Changing a minibinder against a Tsukamurella peroxiredoxin

The target is a thioredoxin-dependent peroxiredoxin from Tsukamurella.

Target sequence: MRIGQQAPDFALPDRTGTVRTLSELRGDGRAAVFFYLTAGLPVCVAEVGRFRDAGEEFDRRGTARIGISMDPLVRTQAFADVMEPGFPLLTDADGAVAARYDVKRGKFAVAPVRRQTFLIDTDGTVLHIVVGELRAVAHVEETLAFLRTLSG

Starting minibinder: SAKDEAEFQEVFQNFKDISQYAIFMKKLPYGNEDAVKELEKLTKEDLKEIKKFKKEHPDNFQEVLDFMEKKLKEVLELAAQKGEEIEAAQ

Backbone model:
């Protein structure tokens, strides 16, 4: 996945089982699509919490927040119920969306997805990519820092 | 700095959490205690090396973060390799 490519669309269930798409969630604006390992890891809790807490700024900048994992739906439901993120957490149980974003690890990988955040521009293309397994909160901060450069 | 030290402690804990997740998730299907003990030993050695690297690079926090990401990648790759070897042996 590289900057300037069309971001792959997807159709994935949120915590209610309702199918959500990138097209519908992004609308005419931007989206920050982030992949995380699994519900319950403290690093994942911190990442989702920081995306939640930054909601006003993401909203002001017309940027939808979308979290994706390979967790089964029931685990995503429980995580969303506890976190109350204010944005959808989606289940990619078979990893097909993770594979399209080039973040799916191999069959024997313990961490089924790479932690990456894709900032998707108003034309549906990937504008910025944040990488790193350990600095999950930095994914939010770097995405916002990049968004701030666009409104100049 | 105090901010850098706080972030180091958070990232270091995240390294420990993800490494332990990797080790235990690969143990469950196979019950291979020797592979688990080896990965746990190497992870403890990695923690020591990370602390040593931090001490040796007091003026470049980004290098310390990059070092930890590299070490985590190695842990995850090794855990995947051990799982593959165990499955192939069955």
């Amino acid at each position: 996945m590289r900057i300037g490519q069309q971001a792959p669309d997807f159709a994935l269930p949120d915590r209610t089982g309702t199918v959500r798409t990138l097209s519908e969630l992004r609308g005419d604006g931007r989206a920050a699509v982030f992949f995380y390992l699994t519900a319950g890891l403290p690093v994942c809790v911190a990442e989702v919490g920081r995306f939640r807490d930054a909601g006003e700024e993401f909203d002001r900048r017309g940027t939808a927040r979308i979290g994706i994992s390979m967790d089964p739906l029931v685990r995503t439901q429980a995580f969303a119920d506890v976190m109350e993120p204010g944005f959808p957490l989606l289940t990619d149980a078979d990893g097909a969306v993770a594979a399209r974003y080039d973040v799916k690890r191999g069959k024997f990988a313990v961490a089924p997805v790479r932690r990456q955040t894709f900032l998707i521009d108003t034309d549906g293309t990937v504008l910025h990519i944040v990488v790193g397994e350990l600095r999950a909160v930095a994914h939010v901060e770097e995405t916002l820092a990049f968004l701030r450069t666009l409104s100049g | 700095s105090a901010k850098d030290e706080a972030e180091f402690q958070e990232v270091f804990q995240n390294f420990k959490d993800i490494s332990q997740y990797a080790i235990f998730m690969k143990k469950l299907p196979y019950g291979n205690e020797d592979a688990v003990k080896e990965l746990e030993k190497l992870t403890k050695e990695d923690l020591k090396e990370i602390k040593k690297f931090k001490k040796e690079h007091p003026d470049n926090f980004q290098e310390v973060l990059d070092f930890m990401e590299k070490k985590l990648k190695e842990v995850l790759e090794l855990a995947a390799q051990k799982g593959e070897e165990i499955e192939a042996a069955q």

All structures and outcomes here are computational predictions, and the effects on binding have not been measured in the lab.

The first trial, N14K + I18L + Y21Q + L72F, ranked far worse than the starting design. In the binder's first helix, N14 had hydrogen-bonded to the target's L134 backbone, I18 had met V43, and Y21 had covered T38, L41 and V110. L72, in the third helix, had rested on E133 and L134. The variant could not be placed reliably, and no single change can be blamed.

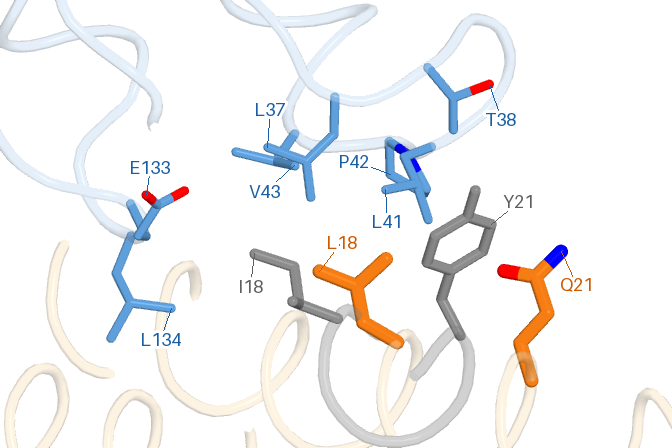
I18L and Y21Q overlaid on the earlier pose near target L41, V43 and L134, with old side chains gray, new ones orange and target residues blue. In every panel, a dashed line is a polar contact in that particular model; the text follows the consensus of the predictions, so the two can differ.

F15I + D17L + K26G + E69D also brought a large predicted loss, and its binding geometry was uncertain. The parent, meaning the best design so far, had used F15 against target L134, D17 against P42 and K26 to bond with the F108 backbone. Its third-helix E69 had hydrogen-bonded to the backbone of E133 and L134, which a shorter aspartate might struggle to reach.

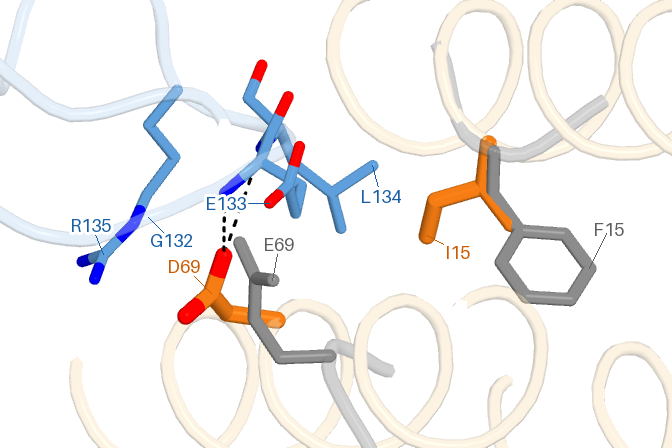
E69D and F15I beside target residues G132 to R135.

Next, N14D + L65P + E69D + E84L came out far behind in the prediction, without a dependable model of the complex. It altered both binder residues bonded to the target's L134 backbone, along with L65 against R135 and E84 against F108. Proline may also have distorted the third helix.

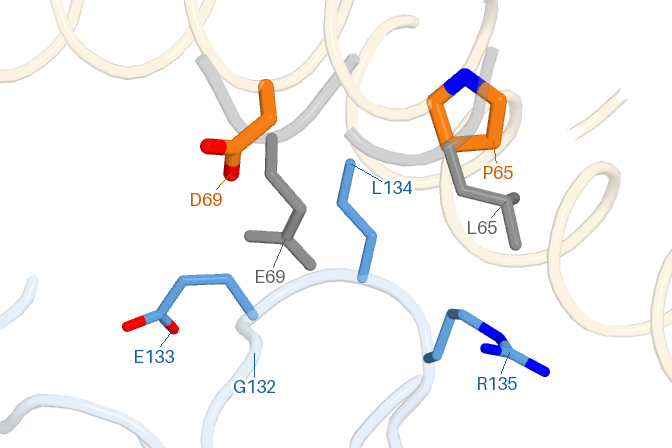
E69D and L65P overlaid on the earlier pose, beside target G132 to R135.

A22Q + L65F + E69D ranked worse. The binder's Q22 and F65 kept their predecessors' contacts with target V110 and R135, respectively, and R135 gained contacts from V11 and Q62. But D69 only grazed G132, E133 and L134, and its backbone hydrogen bonds were gone. Shortening this side chain is a plausible cause, though it was not tested alone.

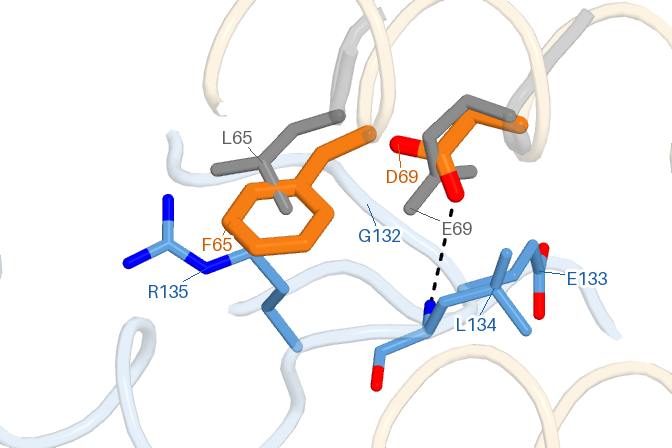
E69D and L65F with target G132 to R135.

N32D was computed to be favorable and became the parent. This binder loop position had no consistent contact with the target as either asparagine or aspartate, so the contacts do not explain the gain.

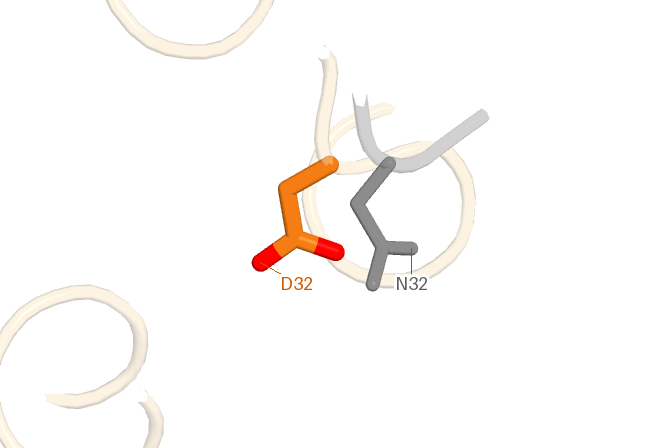
N32D, with no target residue near enough to show.

With E84Q, the design ranked worse. Glutamine still lay against target F108, but binder E87, roughly a turn along the third helix, lost its salt bridge to K107. Removing a negative charge may have loosened the hold on this lysine-bearing loop.

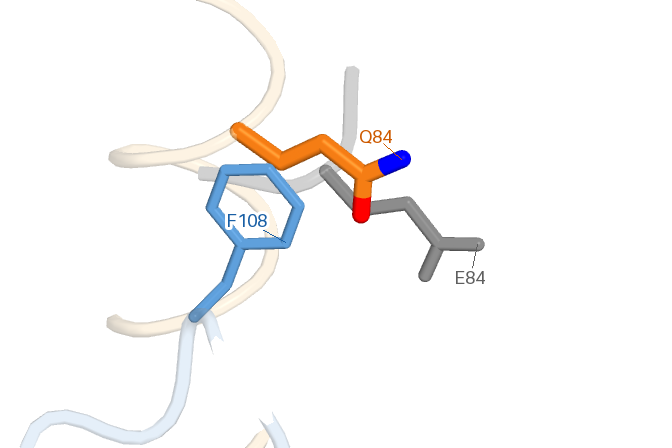
E84Q next to target F108.

M25R, in the first helix, gave a predicted loss. Both side chains touched target V110, so the contacts say little about why. Uncharged methionine may simply have been the more comfortable neighbor for a valine.

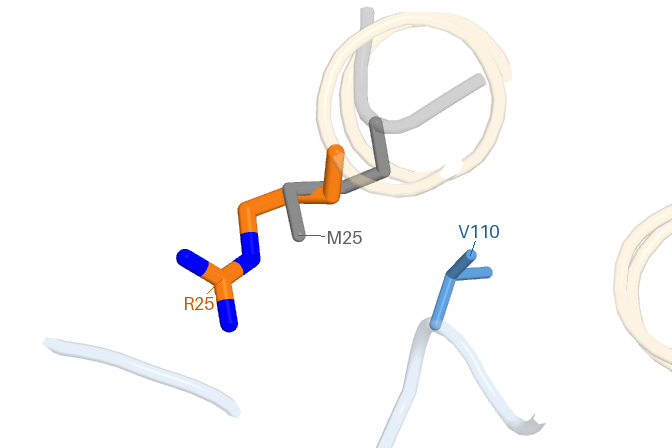
M25R next to target V110.

The prediction put E7V far behind the parent. Near the start of the first helix, binder E7 had formed a salt bridge with target R135, which valine cannot do. The binder shifted, and D17, L65 and L76 lost their respective contacts with target P42, R135 and A111. The charge pair therefore seems to help position the whole binder.

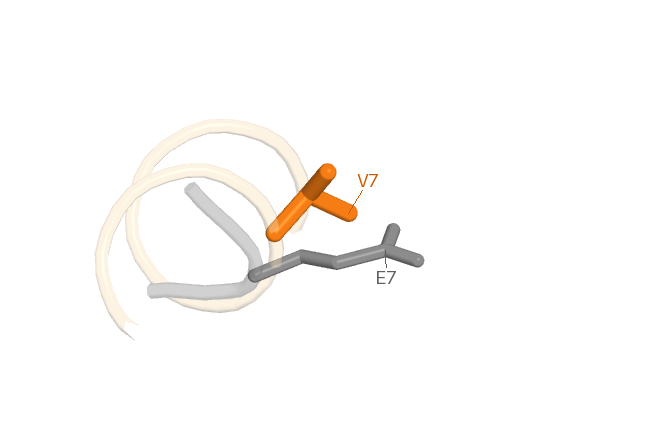
E7V, with the earlier binder overlaid on the variant's pose and no target residue near enough to show.

E69Y ranked far worse, and the model could not settle on a complex. Binder E69 had fitted along target G132, E133 and L134. A carboxylate is well suited to accepting hydrogen bonds from a loop's backbone amides, and a bulky tyrosine probably could not reproduce that fit.

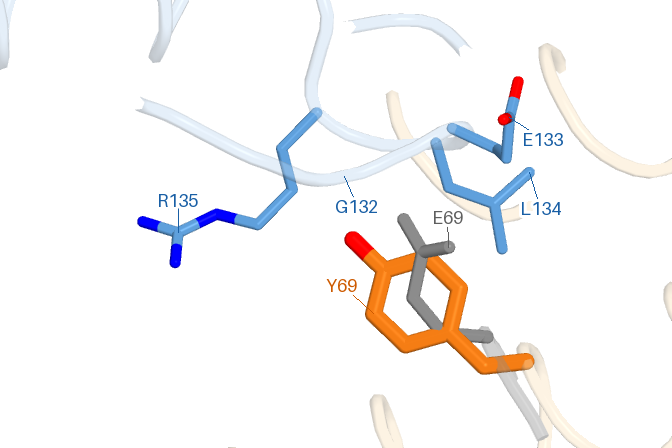
E69Y beside target G132 to R135.

D17M was computed to be strongly unfavorable. Methionine touched target P42 from the first helix just as aspartate had, leaving the size of the loss unexplained by the contacts.

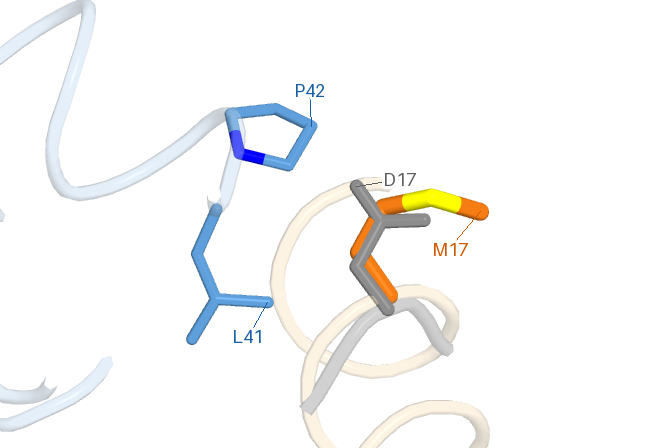
D17M near target L41 and P42.

A large predicted loss followed I18W + A79Q + E87M, which yielded no trustworthy placement. In the parent, I18 had met target V43, A79 had met V110, and E87 had paired with K107 while touching F108. Bigger side chains at 18 and 79 may have crowded the interface, and methionine could not maintain the salt bridge.

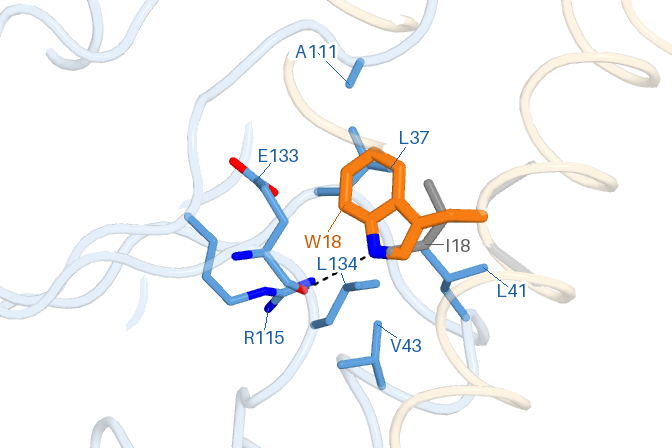
I18W among target L37, L41, V43, A111, E133 and L134.

M25E came out far behind, with no reliable structure for the complex. It put a carboxylate where the binder's methionine had rested on target V110. Together with M25R, this suggests that charge was costly here in this parent, and negative charge especially so.

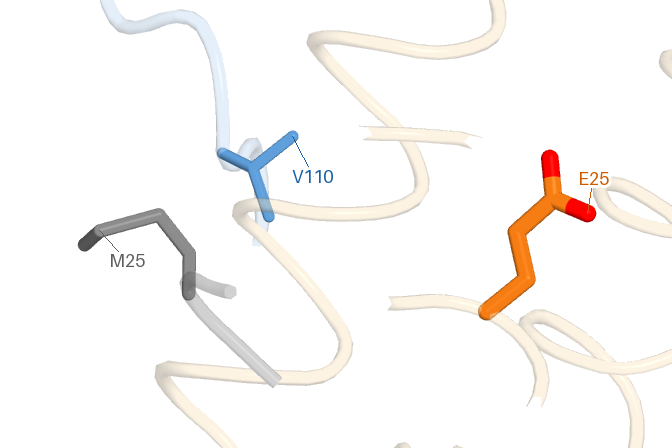
M25E overlaid on the earlier pose, next to target V110.

I18L + F24D + K26H ranked better, and all three changes were carried forward. Binder L18 kept target V43 and also reached L37 and E133. Position 24 had no lasting contact before or after, and H26 gave up what had become only a faint touch on V110. Elsewhere, Y21 gained target P112 and M25 gained A111 and P112, while L76, A79 and A80 lost contacts along the same loop. A closer fit of the first helix may account for the gain, though the trial did not separate the changes.

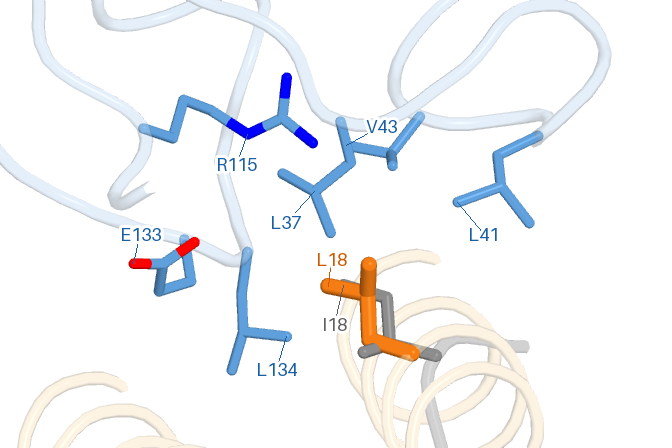
I18L among target L37, L41, V43, E133 and L134.

Against this new parent, N14H + M25E + E69Q + E84Q ranked far worse. Binder H14 touched target V43 and L134 but lacked asparagine's backbone bond, E25 retained only V110, and Q69 scarcely reached L134. E84 had by now been bonding to the backbone of K107, F108 and A109, whereas Q84 merely touched F108. Binder E77 also lost salt bridges to R105 and R114. The loss of so many polar links probably contributed.

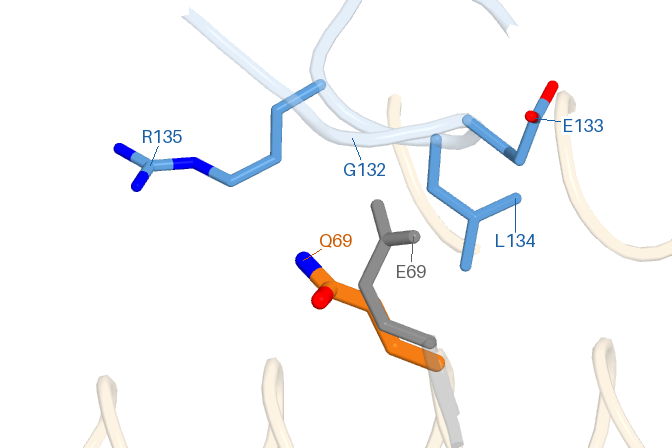
E69Q beside target G132 to R135.

D17E + M25A + L76V was computed to be highly unfavorable. Binder E17 made fuller contact with target P42, but A25 lost A111 and P112, and V76 kept R105 while losing E133. L18 and Y21 also lost the contacts they had recently gained. The smaller side chains at 25 and 76 may have left the interface underfilled.

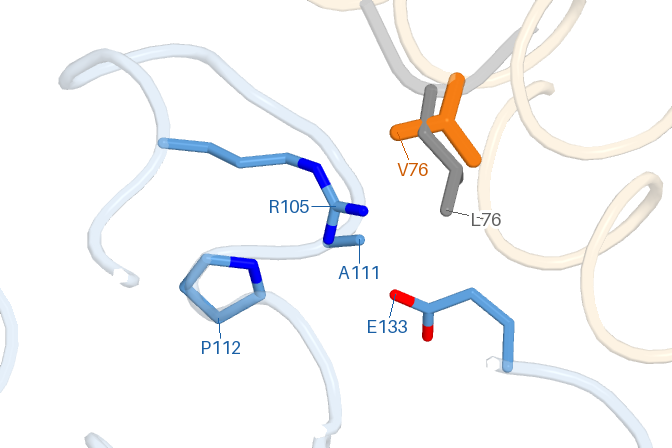
L76V near target R105, A111, P112 and E133.

M25R + P29K + Q62E + L72I delivered a predicted gain and was kept. Binder K29 hydrogen-bonded to the backbone of target K107 and A109, where proline had made no stable contact. In the third helix, E62 turned glutamine's glancing touch on R135 into a salt bridge, and I72 preserved the contacts with E133 and L134. R25 retained only V110, and L18 moved from V43 and E133 to L134. Since M25R alone had been unfavorable in an earlier parent, the new polar links may have outweighed a cost at 25.

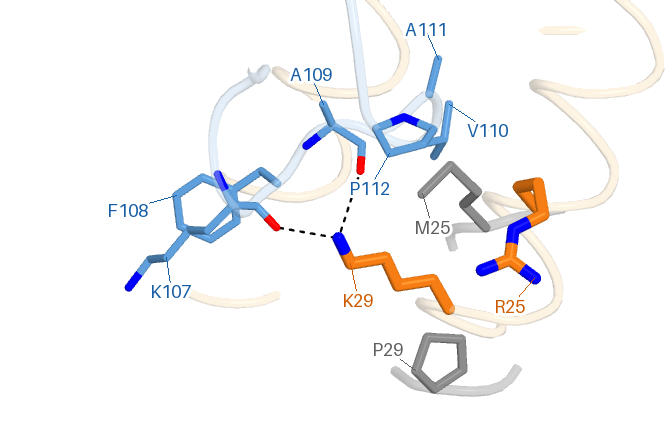
M25R and P29K along target K107 to P112.

That variant was the best overall. It ranked far better than the start, had a confidently modeled interface, and carried I18L + F24D + M25R + K26H + P29K + N32D + Q62E + L72I.

Final minibinder: SAKDEAEFQEVFQNFKDLSQYAIDRHKLKYGDEDAVKELEKLTKEDLKEIKKFKKEHPDNFEEVLDFMEKKIKEVLELAAQKGEEIEAAQ

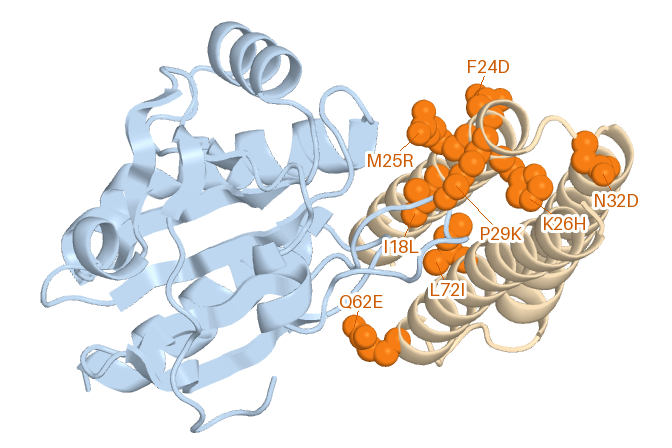
The final complex, with the target pale blue, the binder pale orange and side chains that differ from the start as orange spheres.

The predictions favor a binder that holds two target loops with its first and third helices. At the G132 to R135 loop, they favor glutamate at binder position 7 to pair with R135, and glutamate at 69 to bond with the backbone. Every variant that replaced E69 fell behind, although only tyrosine was tried alone. N14 adds a backbone bond, and V11, F15, L18 and I72 give target L134 nonpolar surroundings. E62 offers R135 another acidic partner, with support from a combined trial only.

At the K107 to P112 loop, the best model uses binder K29 and Y30 for backbone hydrogen bonds, E84 and E87 against F108, and a long side chain at 25 against V110. Methionine was preferred there in single changes, and arginine advanced only in company. Nearby, aromatic Y21 covers target T38 and L41, and D17 meets P42. Away from the interface, the predictions favor aspartate at 32.

They argue against removing the acids at binder positions 7, 17, 69 and 84, or adding one at 25. With less certainty, since these changes came in groups, they also discourage tryptophan at 18, proline at 65 and smaller side chains at 25 and 76.